This site on 1-deoxy-D-xylulose-5-phosphate synthase, from Gammaproteobacteria, posed a problem of mixed chemistry. Hydrophobic side chains lay beside charged ones and beside the polar backbone of loops, so a binder had to cover oily surface without stranding polar groups away from water.

Target sequence: MRYPRGNAVGVELTPLEKLPIGKGIVKRRGEKLAILNFGTLMPEAAKVAESLNATLVDMRFVKPLDEALILEMAASHEALVTVEENAIMGGAGSGVNEVLMAHRKPVPVLNIGLPDFFIPQGTQEEMRAELGLDAAGMEAKIKAWLA

Starting design, a 94-residue minibinder: SPPKLPLNVKEIKRKVRAFIYLFWQAERTGLYKVSLEFALKVLERFRKKYDIKDPKIKEAMLKGFNEILEKYPSYFSEEIRELARKYLEKFLSQ

Here is the predicted structure of the unmutated complex.
Amino acid sequence: MRYPRGNAVGVELTPLEKLPIGKGIVKRRGEKLAILNFGTLMPEAAKVAESLNATLVDMRFVKPLDEALILEMAASHEALVTVEENAIMGGAGSGVNEVLMAHRKPVPVLNIGLPDFFIPQGTQEEMRAELGLDAAGMEAKIKAWLA
Amino acid sequence: SPPKLPLNVKEIKRKVRAFIYLFWQAERTGLYKVSLEFALKVLERFRKKYDIKDPKIKEAMLKGFNEILEKYPSYFSEEIRELARKYLEKFLSQ
Repeated sequence: MRYPRGNAVGVELTPLEKLPIGKGIVKRRGEKLAILNFGTLMPEAAKVAESLNATLVDMRFVKPLDEALILEMAASHEALVTVEENAIMGGAGSGVNEVLMAHRKPVPVLNIGLPDFFIPQGTQEEMRAELGLDAAGMEAKIKAWLA
Repeated sequence: SPPKLPLNVKEIKRKVRAFIYLFWQAERTGLYKVSLEFALKVLERFRKKYDIKDPKIKEAMLKGFNEILEKYPSYFSEEIRELARKYLEKFLSQ
């Protein structure tokens, strides 16, 4: 399992406060849809959130998950999208699904990411475009899912 | 038509993995239509880059396809395996 690099507890770059381990950051607020991003697809997810007027969350941690934030997003949105690029066992998105089920707060969730058996062997940009993990592909999948 | 690339077994197998992944994603998400659209785009990129009538190109694509299904049998339902194979074989028959 990988943890985000460069996220530091105690950095005061957020508008409000230092965030402890296991806490995510809401990067923008939108309506109806929340995109919960894990890891390196944040620039692509941000483009999609802007285009769809979706809430964008930097989850920062897969372990521990920010369960309170997941439940808050589920309570205030009609649907959730999880986005991850790096393959991990079980996946960050399935962890979100488990939190929602454990608290009996189910909402529709779309998980966008790679399986553990997929090892990228081309440039990251080519792989993202082919698999629909760039902004255009991510948006197309979300729109198809919500239609 | 533009010149085709020579045989590159490693790259061909890598591109076939992208094709197979999209069927895995379709089953995981239920997004069969959009995932198929992306998978067909992967195949069309093959057609633009390689002479798919060349038996060696066809063999490399089929070998890459079968290797994934054999190595990771629990990741794909029989329905998805048959669907992916049908599209690949139809593509190669052209």

All structures and changes in binding were predicted by computation, and none was checked by measurement.

At the start, the binder's helix 1 ran along the target loop containing Phe117 and Phe118 and also met Glu130 and Leu131. Helix 2 rested against the target helix carrying Ala140 and Ala144. Each step made one mutation in the current lead, the best design up to that point. Residues numbered above 100 belong to the target, and all others named here to the binder.

## Step 1: Leu22→Val

The predicted affinity conferred by Leu22→Val trailed that of the starting design. Leu22, on helix 1, had rested against target Leu131. Valine is shorter and may have fallen short of that partner, although the variant gave no reliable structure to confirm this.

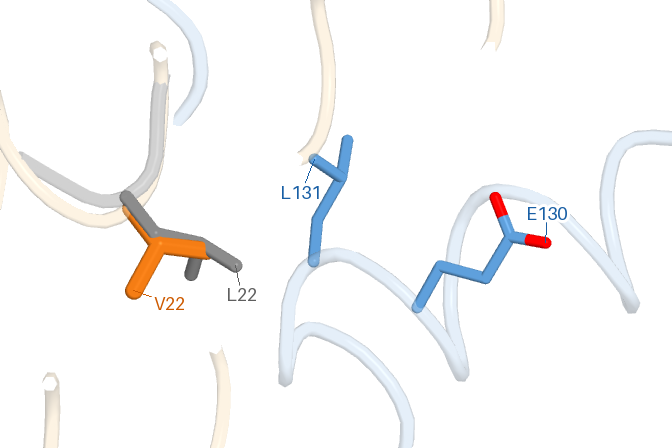
Leu22→Val beside target Glu130 and Leu131, with the old side chain gray, the new one orange and target residues blue. Throughout, dashed lines are the polar contacts of just the one model drawn; some don't hold up in repeat predictions, and the text doesn't count them.

## Step 2: Leu31→His

Leu31→His was flagged as probably looser than the current lead. This loop leucine had touched target Lys141 and Trp145. The variant could not be placed with confidence, but a polar ring plausibly suited tryptophan and lysine's hydrocarbon stem less well.

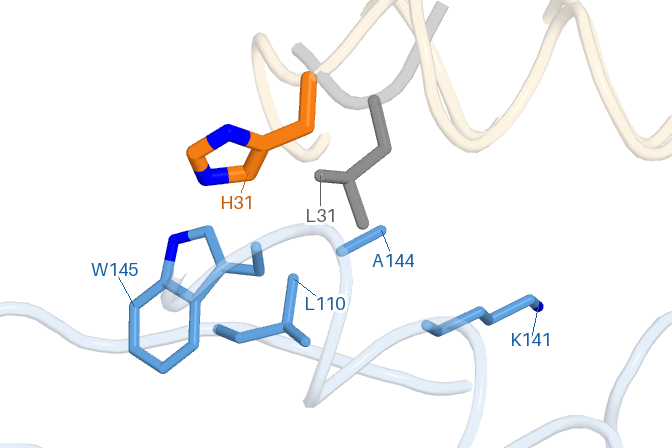
Leu31→His near target Lys141 and Trp145.

## Step 3: Tyr21→His

With Tyr21→His, the binder was predicted to hold the target less firmly. From helix 1, tyrosine had hydrogen-bonded to the backbone of target Gly113 and contacted Leu114, Pro115, Phe118 and Leu131. Histidine's shorter, rigid side chain may have missed these partners, but its position remained uncertain.

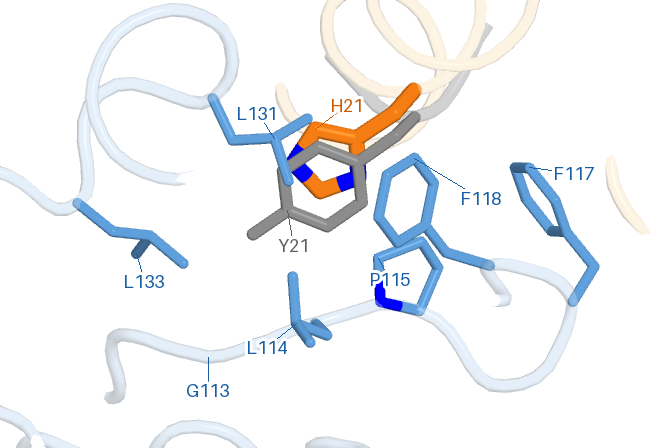
Tyr21→His among target Gly113, Pro115, Phe118 and Leu131.

## Step 4: Arg17→Ser

Arg17→Ser was worth a look because it improved predicted binding, and it was carried forward. On helix 1, arginine had leaned on target Phe118, whereas serine touched Ile119 and hydrogen-bonded to its backbone. A small, uncharged residue probably fitted more easily against this hydrophobic loop.

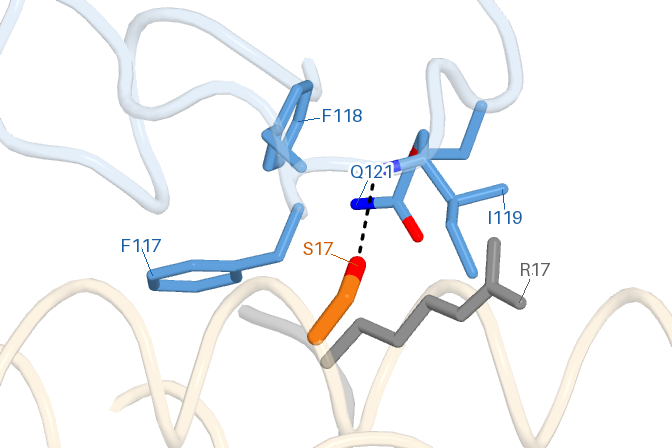
Arg17→Ser beside target Phe118 and Ile119.

## Step 5: Lys13→Met

As for Lys13→Met, computed binding was unaffected, and lysine stayed. Both side chains reached from helix 1 to target Ile119, suggesting that lysine's carbon chain already supplied what methionine could offer.

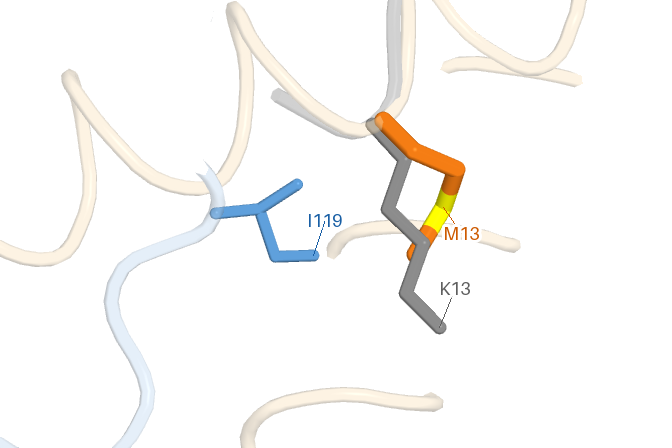
Lys13→Met next to target Ile119.

## Step 6: Leu31→Lys

For the Leu31→Lys variant, predicted affinity declined sharply. In the current lead, leucine sat among target Leu110, Lys141, Ala144 and Trp145. No dependable structure emerged, but a positive charge would be costly in a hydrophobic patch beside another lysine. Both polar replacements thus pointed to a nonpolar requirement here.

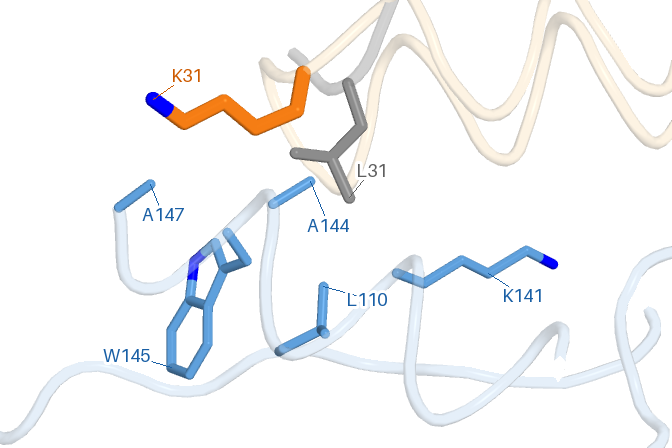
Leu31→Lys among target Leu110, Lys141, Ala144 and Trp145.

## Step 7: Val34→Trp

The computed affinity conferred by Val34→Trp fell far below that of the current lead. Valine, on helix 2, had lain against target Ala140. Helices approach closely at alanines, so tryptophan probably lacked room, though the variant's placement was too uncertain to show a clash.

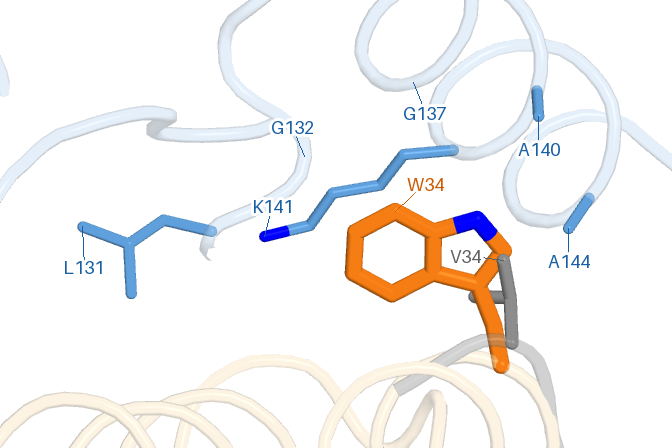
Val34→Trp facing target Gly137, Ala140 and Ala144.

## Step 8: Ser17→Thr

Ser17→Thr came out as probably indistinguishable from the current lead, which kept serine. Threonine touched target Phe117 and Phe118 in place of Ile119 and lacked the backbone hydrogen bond. Serine's earlier advantage may therefore have owed more to removing arginine's bulk or charge than to that bond.

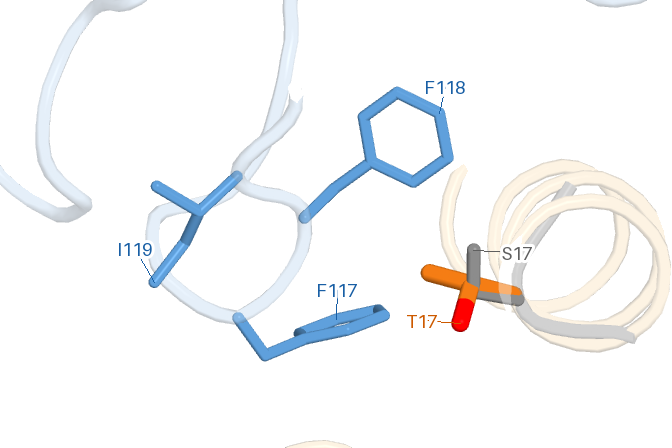
Ser17→Thr beside target Phe117, Phe118 and Ile119.

## Step 9: Leu22→His

With Leu22→His, the modelled binder held the target much more firmly, and this variant became the current lead. Histidine preserved the contact with target Leu131 and added a hydrogen bond to the Glu130 backbone. Binder Phe38 also gained contacts with Ala140 and Lys141. The likely benefit was a side chain that could both pack and satisfy a backbone polar group, as neither leucine nor valine could.

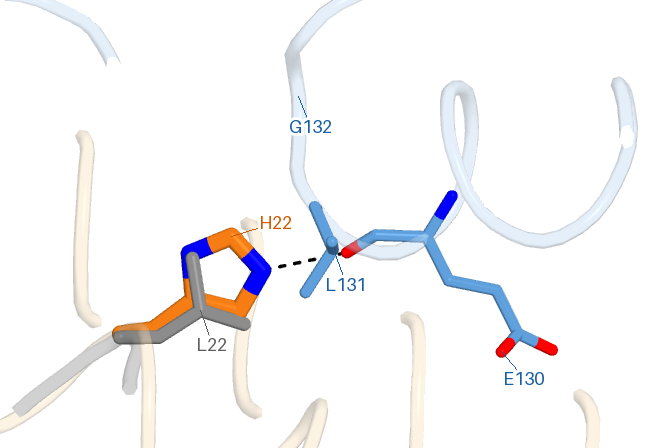
Leu22→His beside target Glu130, Leu131 and Gly132.

## Step 10: Ile20→Leu

Ile20→Leu did not move predicted binding and was not kept. On helix 1, isoleucine had made no consistent contact, and leucine only grazed target Phe117. Changes elsewhere, including new backbone hydrogen bonds from binder Ser17 and Arg28 and the loss of Phe38's contact with Ala140, brought no net benefit.

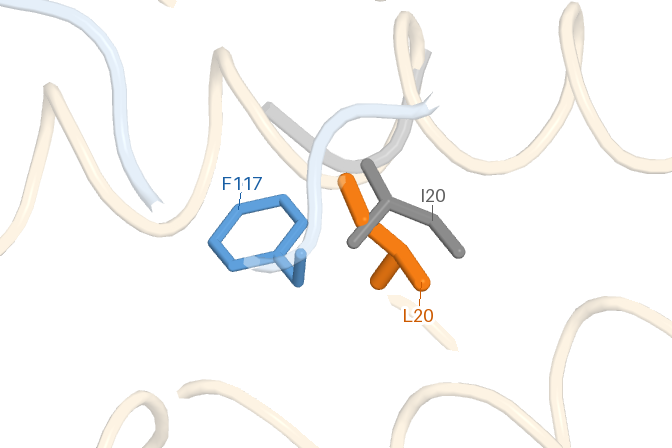
Ile20→Leu near target Phe117.

## Step 11: Tyr75→Ala

In the case of Tyr75→Ala, modelled binding was essentially unchanged, and tyrosine remained. This loop residue had lain against target Phe117, which alanine scarcely reached. Other binder aromatics around Phe117 perhaps made the ring dispensable.

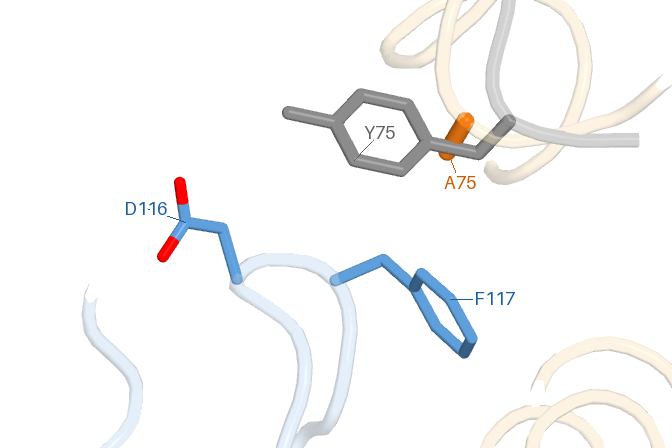
Tyr75→Ala near target Asp116 and Phe117.

## Step 12: Tyr21→Gln

For the Tyr21→Gln variant, predicted affinity held steady, so tyrosine was retained. Glutamine touched target Pro115, Phe117 and Leu131 and hydrogen-bonded to the Leu131 backbone, while binder Gln25 took over the bond to Gly113. Its flexibility may have allowed a compensation unavailable to histidine.

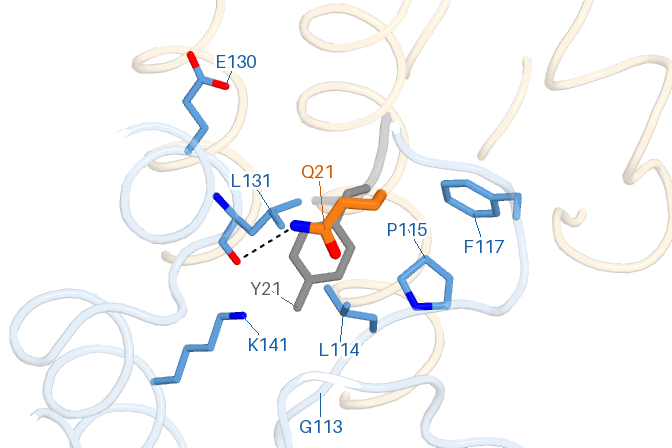
Tyr21→Gln among target Gly113, Pro115, Phe117 and Leu131.

## Step 13: Leu5→Glu

The expected affinity conferred by Leu5→Glu roughly equalled that of the current lead, and the mutation was dropped. Neither residue at this loop position engaged the target consistently. Binder Lys15 lost its packing against Glu130 at no evident cost.

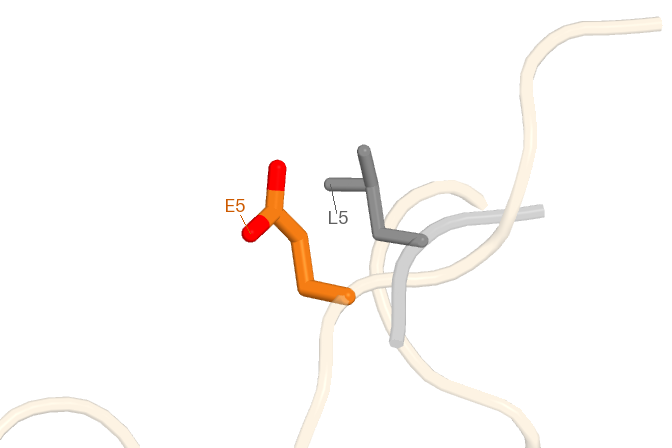
Leu5→Glu, with no target residue near enough to draw.

## Step 14: Arg14→Met

Arg14→Met was flagged as much tighter in the predictions and joined the current lead. On helix 1, arginine had formed a salt bridge with target Glu130. Methionine instead nestled among Phe118, Ile119, Gln121, Met127 and Glu130, and burying that surface probably outweighed an ion pair that had to compete with water.

Nearby, binder Lys10 reached Gln121, Ala18 met Glu130 and Ser17 regained its bond to the Ile119 backbone. Lys15 and Leu31 lost packing against Glu130 and Lys141, respectively.

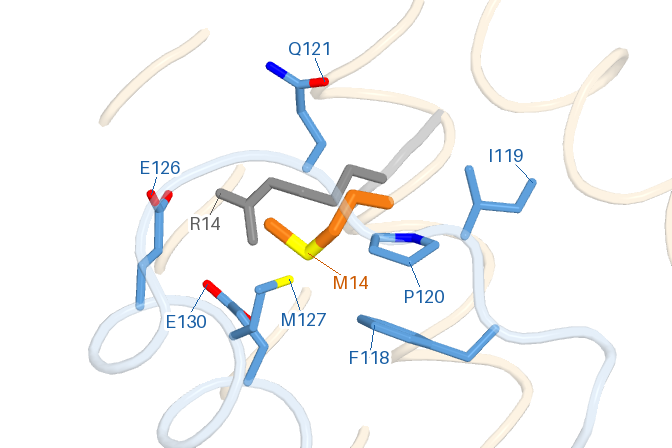
Arg14→Met among target Phe118, Ile119, Gln121, Met127 and Glu130.

## Step 15: Ile68→Tyr

With Ile68→Tyr, the binder was expected to hold the target less firmly. From helix 3, isoleucine had touched target Phe117 and Ile119, but tyrosine kept only Phe117. Although binder Tyr72 gained a hydrogen bond to the Phe117 backbone, Lys13 lost Ile119, and Met14 lost both Phe118 and Ile119. The larger ring may have pushed this loop away from helix 1.

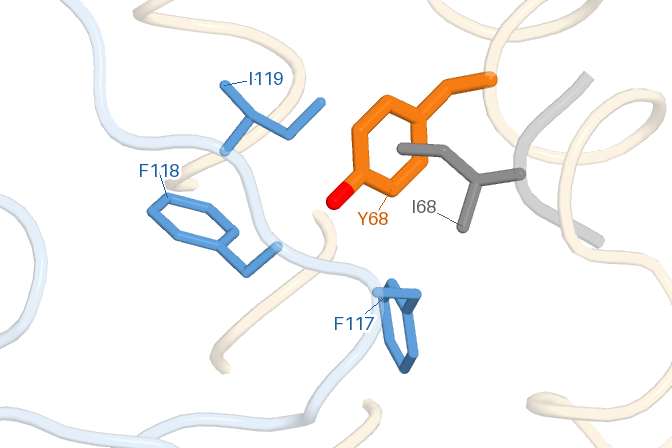
Ile68→Tyr beside target Phe117, Phe118 and Ile119.

## Step 16: Met14→Ile

Met14→Ile deserved a look because it greatly impaired predicted binding. Isoleucine retained only target Gln121 and Met127, while binder Lys13 and Ser17 both lost hold of Ile119. A shorter chain that branches near the backbone apparently could not fill methionine's space.

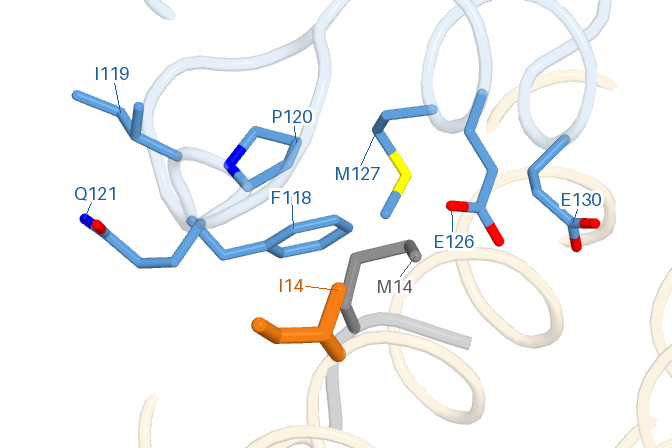
Met14→Ile near target Ile119, Gln121 and Met127.

## Step 17: Met14→Leu

As for Met14→Leu, computed binding suffered badly. Leucine merely brushed target Met127, and binder Lys10 and Lys13 lost their contacts, along with Ser17's hydrogen bond. Since leucine and isoleucine are both hydrophobic, methionine's advantage probably lay in its long, unbranched shape.

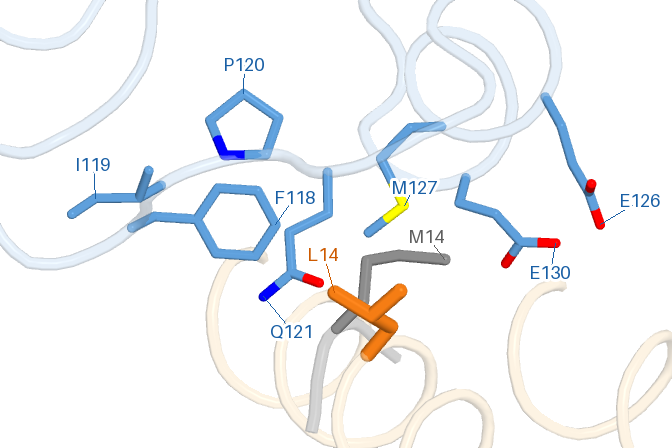
Met14→Leu near target Ile119, Gln121 and Met127.

## What the target wants

The best design carried Arg14→Met + Arg17→Ser + Leu22→His. It ranked far above the start in predicted binding, and its interface was modelled with confidence.

Final sequence: SPPKLPLNVKEIKMKVSAFIYHFWQAERTGLYKVSLEFALKVLERFRKKYDIKDPKIKEAMLKGFNEILEKYPSYFSEEIRELARKYLEKFLSQ

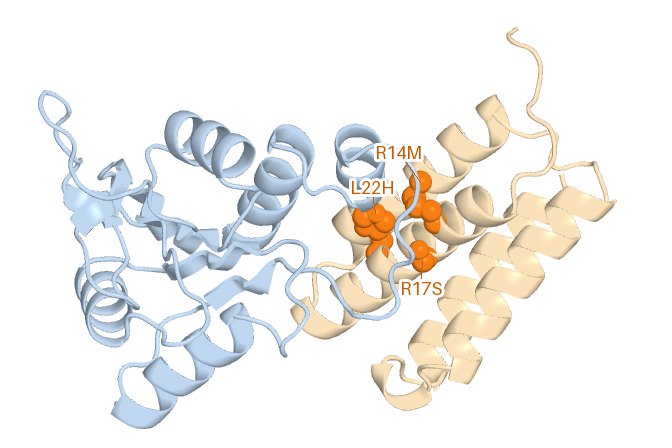
The final complex, with the target pale blue, the binder pale orange and the changed side chains Met14, Ser17 and His22 as orange spheres.

The predictions favored an interface carried by binder helix 1. That meant methionine at 14 between target Phe118, Ile119 and Met127, a small serine or threonine at 17, and histidine at 22 to contact Leu131 and bond to the Glu130 backbone. Position 21 accepted tyrosine or glutamine, each combining packing with a backbone hydrogen bond. Around this core, the predictions preferred nonpolar leucine at 31, compact valine at 34 and isoleucine at 68, while positions 5, 13, 20 and 75 tolerated the one alternative each received.

They argued against polar or charged residues at 31, large aromatics at 34 and 68, arginine at 14 or 17, histidine at 21 and valine at 22. At 14, branched hydrophobic residues were also strongly disfavored, suggesting that shape mattered as well as oiliness.